# Designing a nanobody against an HSP20 family protein

The target is an HSP20 family protein, or small heat shock protein, from Bacillaceae. The site is made mostly of beta strands, with hydrophobic side chains bordered by charged and polar ones.

Target sequence: MYYDSDHQFGSQRTSTVKHRNHQQKAVRTPRIDFVETENQYYIRLSIPGVKKENLEININQEGNLEIKGKVITILPENTKNIIFQEIYQGPFHRLIKIPNSIDKQSVQFSYNSGILEVSINKG

Starting binder, a 115-residue nanobody (VHH): QLQLVESGGGLVQAGGSMRLSCAASRNFFTLPWGWHRQAPGKQRELVAKISFGDIEFADSVKGRFTISRDNTKNTVYLQMNSLKVEDTAVYYCAAYRMLSKKQYWGQGTQVTVSS

Structure prediction before any mutation:
Amino acid sequence: MYYDSDHQFGSQRTSTVKHRNHQQKAVRTPRIDFVETENQYYIRLSIPGVKKENLEININQEGNLEIKGKVITILPENTKNIIFQEIYQGPFHRLIKIPNSIDKQSVQFSYNSGILEVSINKG
Amino acid sequence: QLQLVESGGGLVQAGGSMRLSCAASRNFFTLPWGWHRQAPGKQRELVAKISFGDIEFADSVKGRFTISRDNTKNTVYLQMNSLKVEDTAVYYCAAYRMLSKKQYWGQGTQVTVSS
């Protein structure tokens, strides 16, 4: 890989090698539902397979809700071959801009059946 | 970087109460966050920890200590009641970020319980 005139080339890009490097560096952006009621913001995120210890929720300096973490799949110890592996594993990150002020003490969240739910009262 | 700053330590008589505070430089709702202590000549031990809905206490403090957090102030509190001379130690605020596998410590605050 020596030039990007075709916009497909980086330093060591062949299709096979570059696919592996891209996959290893890719960060999933979870799909969301974002709902506003009279008094609350309610957000649902699809993050199947995450454990609580691998999930971080914060409010960043700009006032955005930040959800990040990683999904780790543990395969059987005696796995001989992986024939298919299509379920996402690896890092994920989503920033969600909250349009108005919030009450940070009111933040509640729960995780069930692969869905993270976050509710936040308006400020 | 996550910075942790303890306050509230000092001298107290046995049977008394004291509240420690630990302020964090960033607001995290889910990371394990709490207190360890180290008495002279002993190893540092967990005192109390709060995380994603779970609270854990060392057996020696159950029923006497409580832990809570204020997300508005990015602060965790350790309320220590019915203090004993054995509770004398340097108390350290600690938080663990599993994603980076990094433990963060405060500078420590001395708690001294006199008989």

Every structure and binding effect described here is computed, not measured. Numbering runs sequentially along each chain and follows no antibody scheme.

At the start, the binder's CDR1 loop lies along target strand L55 to I59 and reaches V107 and F109. CDR2 meets target K52, L55 and F109, while CDR3 covers a more polar patch around target E53, E56 and K68. Each round changes the current lead, the best design so far, and is compared with it.

## Round 1

Q: Are F29L and M98Y together positive, negative or null for affinity?

A: Positive, the prediction says. In CDR1, L29 keeps the backbone hydrogen bond to target I57 and the packing against I57, N58, V107 and F109, though not I59 in this model. In CDR3, Y98 rests on target E53, as methionine does. Elsewhere, binder N71 gains a hydrogen bond to the backbone of target K104, and binder R97 gains packing against target E56. Neither change can be credited alone, and both carry forward.

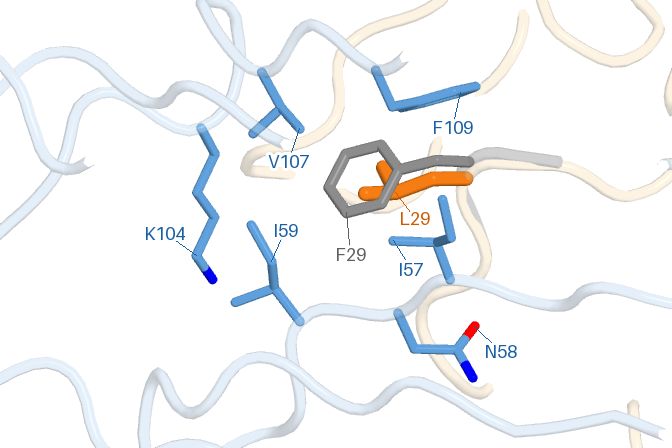
F29L, with the old side chain in gray, the new one in orange, and target I57, N58, I59, K104, V107 and F109 in blue. Only one of the repeated predictions is pictured each time, with dashes for its possible hydrogen bonds; the text counts only contacts that most of the models share.

## Round 2

Q: Is the R97S variant worse at binding the target than the current lead?

A: No, it is predicted to be better. In CDR3, R97 forms a salt bridge with target E56 but also brings its positive charge close to target K68. Small, neutral serine hydrogen-bonds to E56 instead, probably keeping a useful partner while shedding the repulsion. R97S joins the current lead.

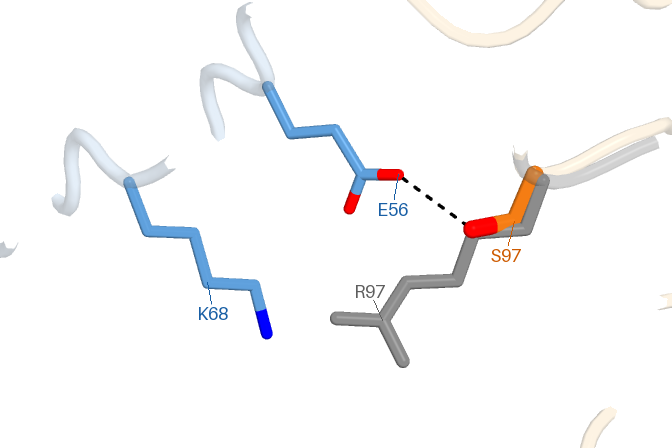
R97S beside target E56 and K68.

## Round 3

Q: True or false: N27V with T30V strengthens binding.

A: False; predicted binding gets far weaker. In the current lead's CDR1, N27 hydrogen-bonds to the backbone of target I59, and T30 to the backbone of target L55 and I57. Valine side chains cannot make these bonds, which may explain the loss. However, the variant cannot be placed reliably on the target, and the two effects cannot be separated. Both changes are dropped.

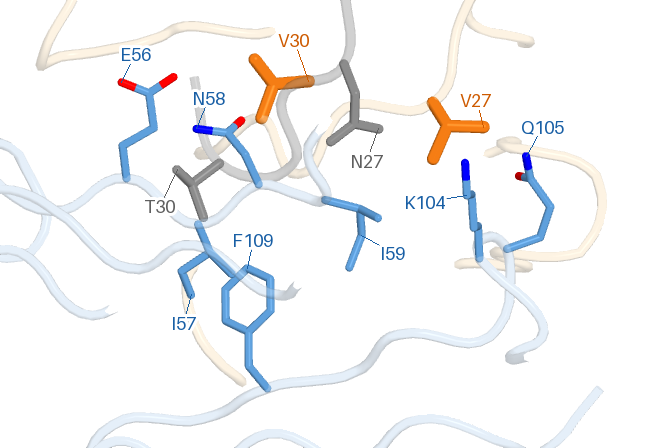
N27V and T30V with nearby target residues, including I57, I59 and F109.

## Round 4

Q: Is it true, as a colleague thinks, that the N27R variant binds more poorly than the current lead?

A: Yes, it is predicted to bind far more poorly. The change replaces an asparagine that touches target I59 and bonds to its backbone with a long, charged side chain. No dependable model of the complex emerges, so the cause is uncertain. N27 stays.

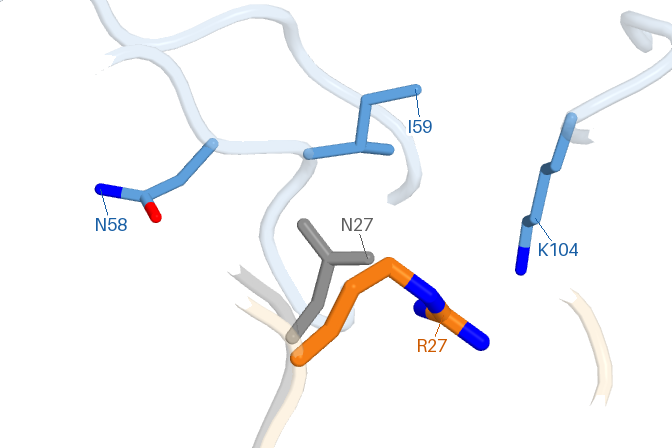
N27R near target N58, I59 and K104.

## Round 5

Q: Is the L29A variant going to bind the target worse?

A: Yes, far worse in the prediction. In the current lead, L29 nestles among target I57, N58, I59, V107 and F109. With alanine, no convincing bound arrangement is found. A methyl group is probably too small to fill this largely hydrophobic patch, and leucine remains.

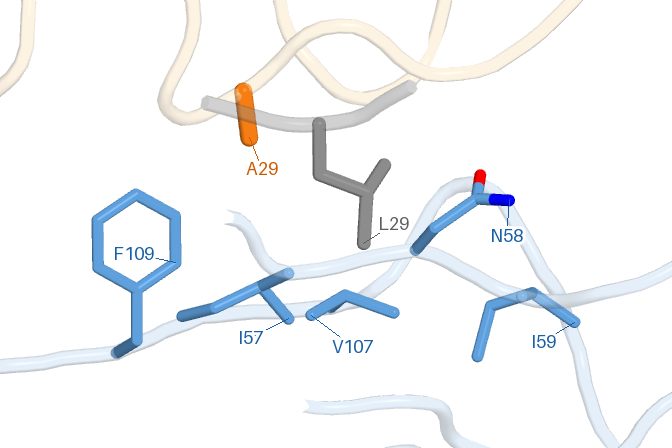
L29A among target I57, N58, I59, V107 and F109.

## Round 6

Q: Is F52L positive, negative or null for affinity?

A: Strongly negative, by the computation. In CDR2, binder F52 lies against target K52, L55 and F109, whereas leucine reaches only K52. Losing the ring's contact with hydrophobic side chains is the likely cost. The change is discarded.

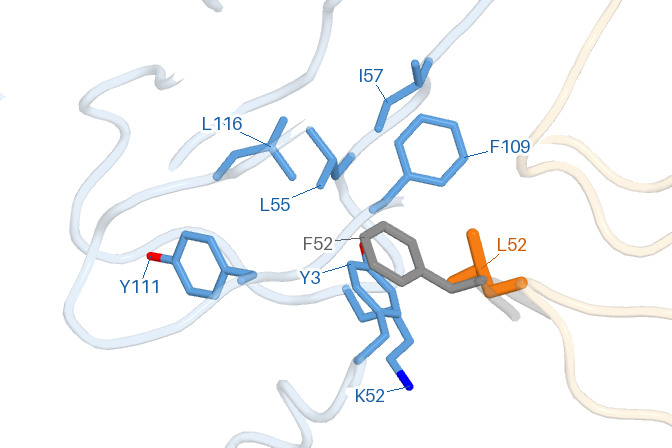
F52L with surrounding target residues, including K52, L55 and F109.

## Round 7

Q: Is the F52W variant worse at binding than the current lead?

A: No, its predicted binding is better. Tryptophan keeps the contacts with target K52, L55 and F109 and extends to S110, Y111 and L116. Its larger ring system appears to cover surface that phenylalanine leaves open, which also fits the result with the smaller leucine. F52W carries forward.

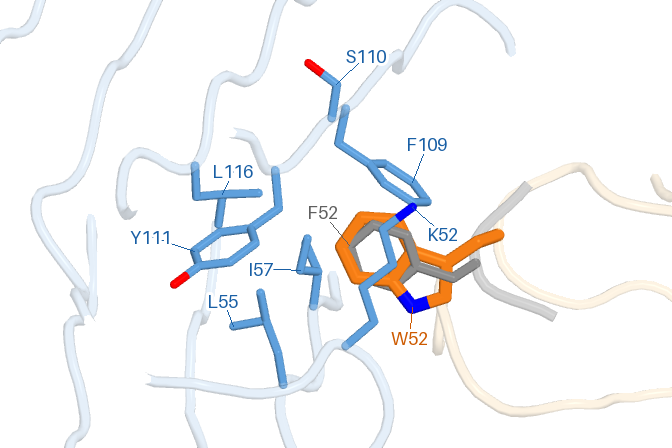
F52W with target K52, L55, I57, F109, S110, Y111 and L116.

## Round 8

Q: True or false: N27R with L31Y strengthens binding.

A: False; modelled binding is far weaker. Binder R27 still touches target I59, but loses the hydrogen bond and sits near the like charge of target K104. Y31, also in CDR1, leans on target E56 as leucine does. Binder W52 loses contact with target S110, and binder N71 with target K104. Any of these differences could contribute, and neither change is kept.

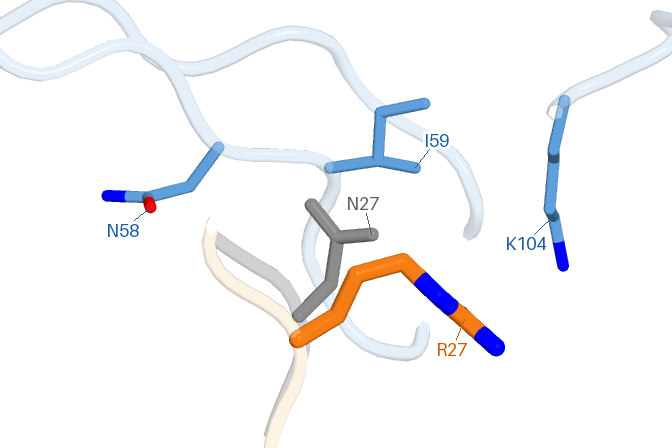
N27R beside target N58, I59 and K104.

## Round 9

Q: A colleague expects the T30W variant to bind more poorly than the current lead. Is that so?

A: Yes, the prediction agrees, by a wide margin. Binder T30 hydrogen-bonds to the backbone of target L55 and I57 while fitting against I57 and F109. The variant has no trustworthy placement. Tryptophan lacks the hydroxyl and is probably too bulky to sit so close to the strand. T30 stays.

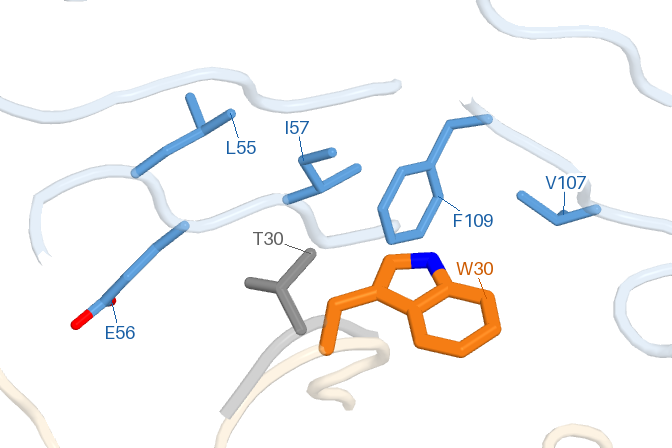
T30W with target L55, E56, I57, V107 and F109.

## Round 10

Q: Is the I55T variant going to bind the target worse?

A: No, it is expected to bind about equally. Binder position 55 is in CDR2, but neither isoleucine nor threonine makes lasting contact with the target, which probably explains the indifference. The current lead keeps isoleucine.

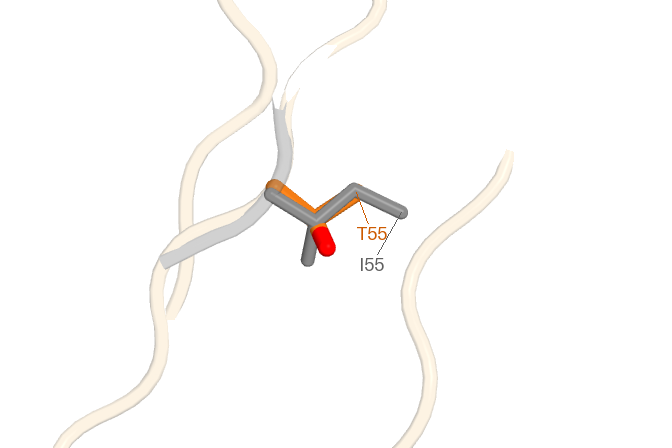
I55T in the binder, with no target residue close enough to be drawn.

## Round 11

Q: Is L31Y alone positive, negative or null for affinity?

A: Negative, according to the prediction. Both side chains rest against target E56, and binder N71 even gains a hydrogen bond to the backbone of target K104, so the contacts do not explain the decline. The result does suggest that L31Y accounts for part of the loss in round 8. L31 is retained.

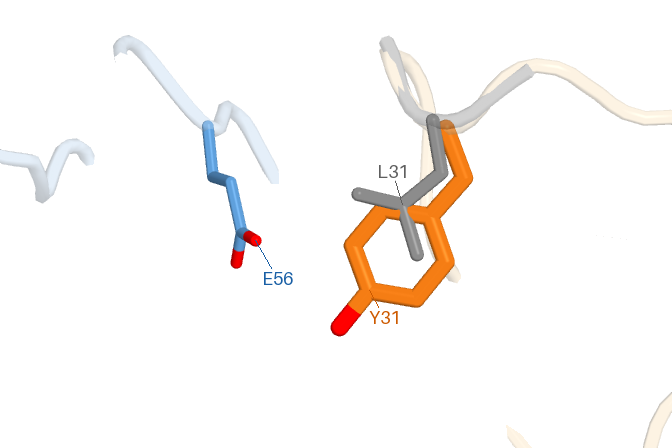
L31Y next to target E56.

## Round 12

Q: Is the L99H variant worse at binding than the current lead?

A: Yes, it is computed to be far worse. In CDR3, L99 spans target N54, E56, K68, G69 and K70, while histidine keeps only K68 and G69. Although this patch is polar, lysine and glutamate have hydrocarbon stems, and leucine may fit against them better than a flat, polar ring does. Leucine stays.

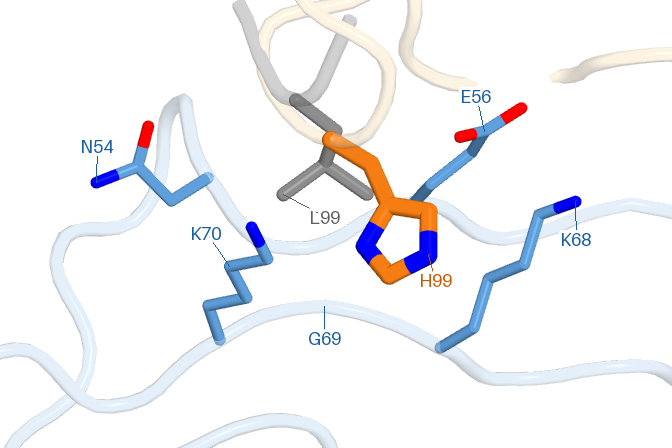
L99H with target N54, E56, K68, G69 and K70.

## Round 13

Q: True or false: N27R with I55T strengthens binding.

A: False; predicted binding is essentially unchanged. Here binder R27 uses its own backbone to hydrogen-bond with that of target I59, and lies against I59 and K104. Binder T55 still has no steady partner.

The preserved link to I59 may be why arginine is tolerated, unlike in rounds 4 and 8. Those variants also differ elsewhere, with F52 in one and Y31 in the other, so I55T cannot be credited with a rescue. Neither change is adopted.

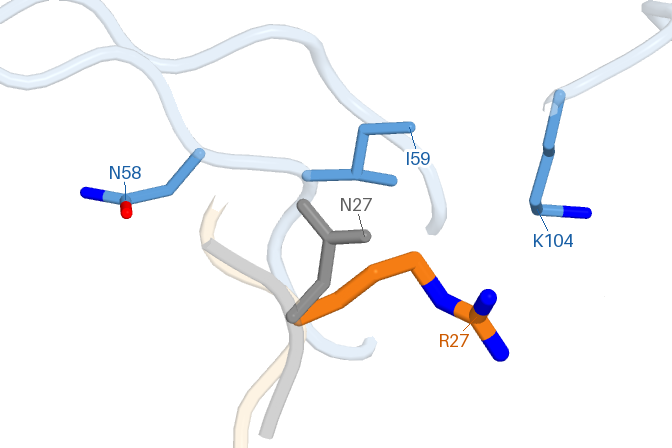
N27R alongside target N58, I59 and K104.

## Round 14

Q: Is a colleague justified in thinking that the L29I variant binds more poorly than the current lead?

A: Yes, modelled binding is much poorer. Isoleucine keeps the backbone hydrogen bond to target I57 and the packing with I57, N58 and F109, but loses I59 and V107. It has leucine's size but branches closer to the backbone, so shape seems to matter as well as hydrophobicity. The change is dropped.

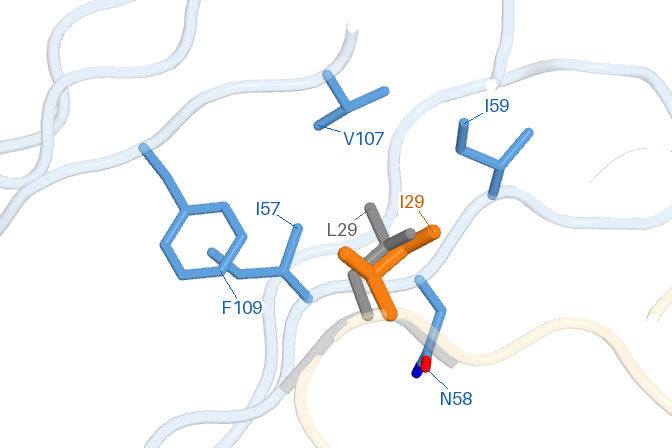
L29I among target I57, N58, I59, V107 and F109.

## Round 15

Q: Is the F28D variant going to bind the target worse?

A: Yes, it is predicted to be far worse. Either side chain at this CDR1 position only grazes target I57 and N58, but with aspartate, neighbouring binder N27 loses its hydrogen bond to the backbone of target I59. The effect may be indirect, with phenylalanine helping to hold the loop in shape. F28 remains.

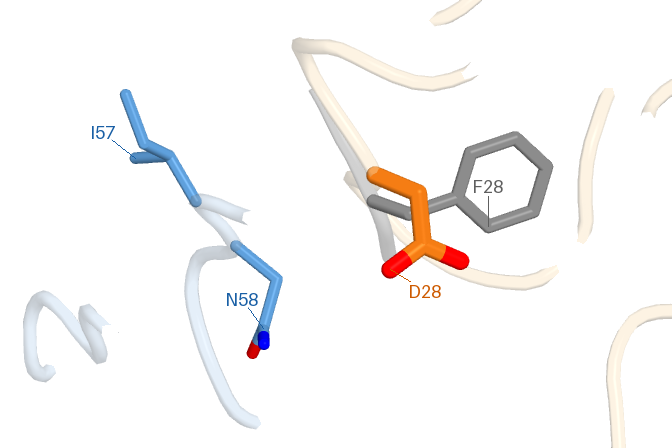
F28D near target I57 and N58.

## Round 16

Q: Are W52F and Y98R together positive, negative or null for affinity?

A: Negative, as computed. Returning binder position 52 to phenylalanine gives up target S110, Y111 and L116. Binder R98 keeps the contact with target E53 and adds a hydrogen bond to target N54. Round 7 points to the smaller ring as the likely cause, while the effect of Y98R alone is unknown. Neither change is kept.

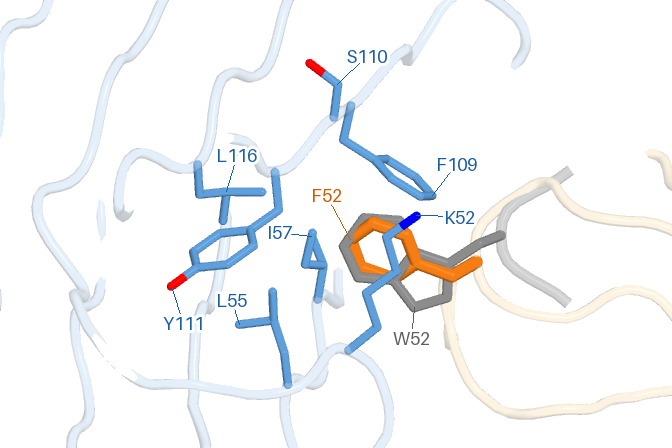
W52F with target K52, L55, I57, F109, S110, Y111 and L116.

## Round 17

Q: Is the variant with W52Y and L99K worse at binding than the current lead?

A: Yes, far worse by prediction. Its position on the target is too uncertain for contacts to be read. Tyrosine may cover less of the surface around target F109 and Y111 than tryptophan does, and lysine would bring a positive charge toward target K68 and K70. Either or both could be responsible, and both are discarded.

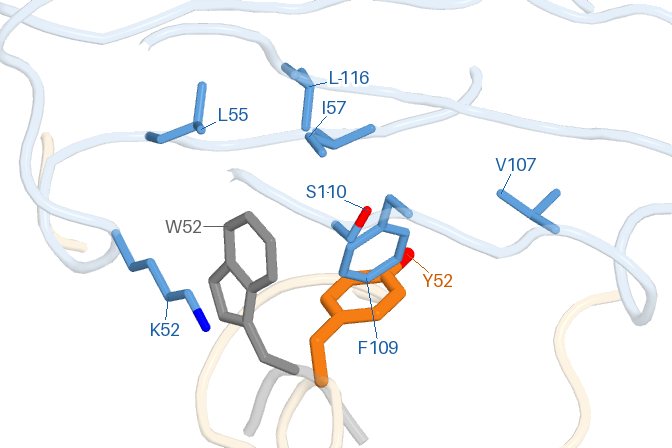
W52Y, with the variant laid onto the earlier design's pose, near target residues including K52, L55, F109 and L116.

## Round 18

Q: True or false: L29V strengthens binding.

A: False; binding is expected to be far weaker. Leucine reaches across target I57, N58, I59, V107 and F109, whereas the valine variant yields no reliable complex. Valine is shorter and branches early, like isoleucine, so it probably cannot span the patch. L29 stays.

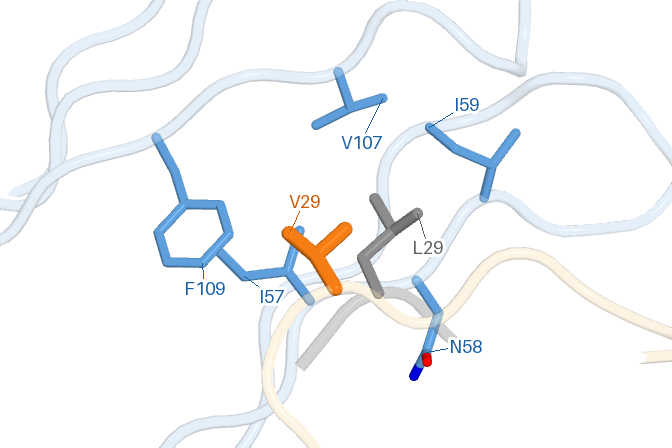
L29V among target I57, N58, I59, V107 and F109.

## The final design

The best design is the one from round 7, carrying F29L, F52W, R97S and M98Y. It is predicted to bind far better than the starting nanobody, with moderate confidence in the modelled interface.

Final sequence: QLQLVESGGGLVQAGGSMRLSCAASRNFLTLPWGWHRQAPGKQRELVAKISWGDIEFADSVKGRFTISRDNTKNTVYLQMNSLKVEDTAVYYCAAYSYLSKKQYWGQGTQVTVSS

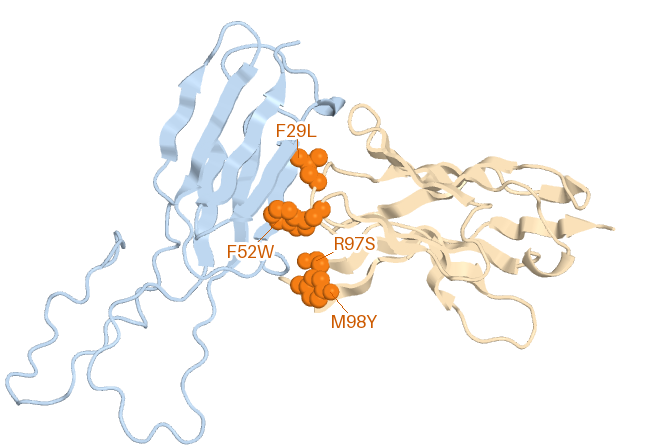
The whole final complex, with the target in pale blue, the binder in pale orange and the side chains that differ from the start as orange spheres.

## What this target wants from a binder

The predictions favor a CDR1 that hydrogen-bonds to the backbone of target L55, I57 and I59, through binder N27, T30 and the backbone of L29. Position 29 does best with leucine, whose shape reaches target I59 and V107, and position 30 appears to need a small hydrogen-bonding side chain. Asparagine is the safer choice at 27, where arginine is tolerated in only one combination. Binder F28 and L31 are worth keeping despite their modest contacts.

In CDR2, they favor a large aromatic at position 52, with tryptophan ahead of phenylalanine and leucine far behind. In CDR3, they favor small, neutral serine at 97 to partner target E56, and leucine at 99 against target K68 to K70. Binder Y98 sits on target E53, though its own contribution is untested.

The changes to avoid, by these predictions, are shortened or beta-branched side chains at binder position 29, bulk at 30, aspartate at 28, tyrosine at 31, smaller side chains at 52, histidine at 99 and, probably, positive charge near target K68.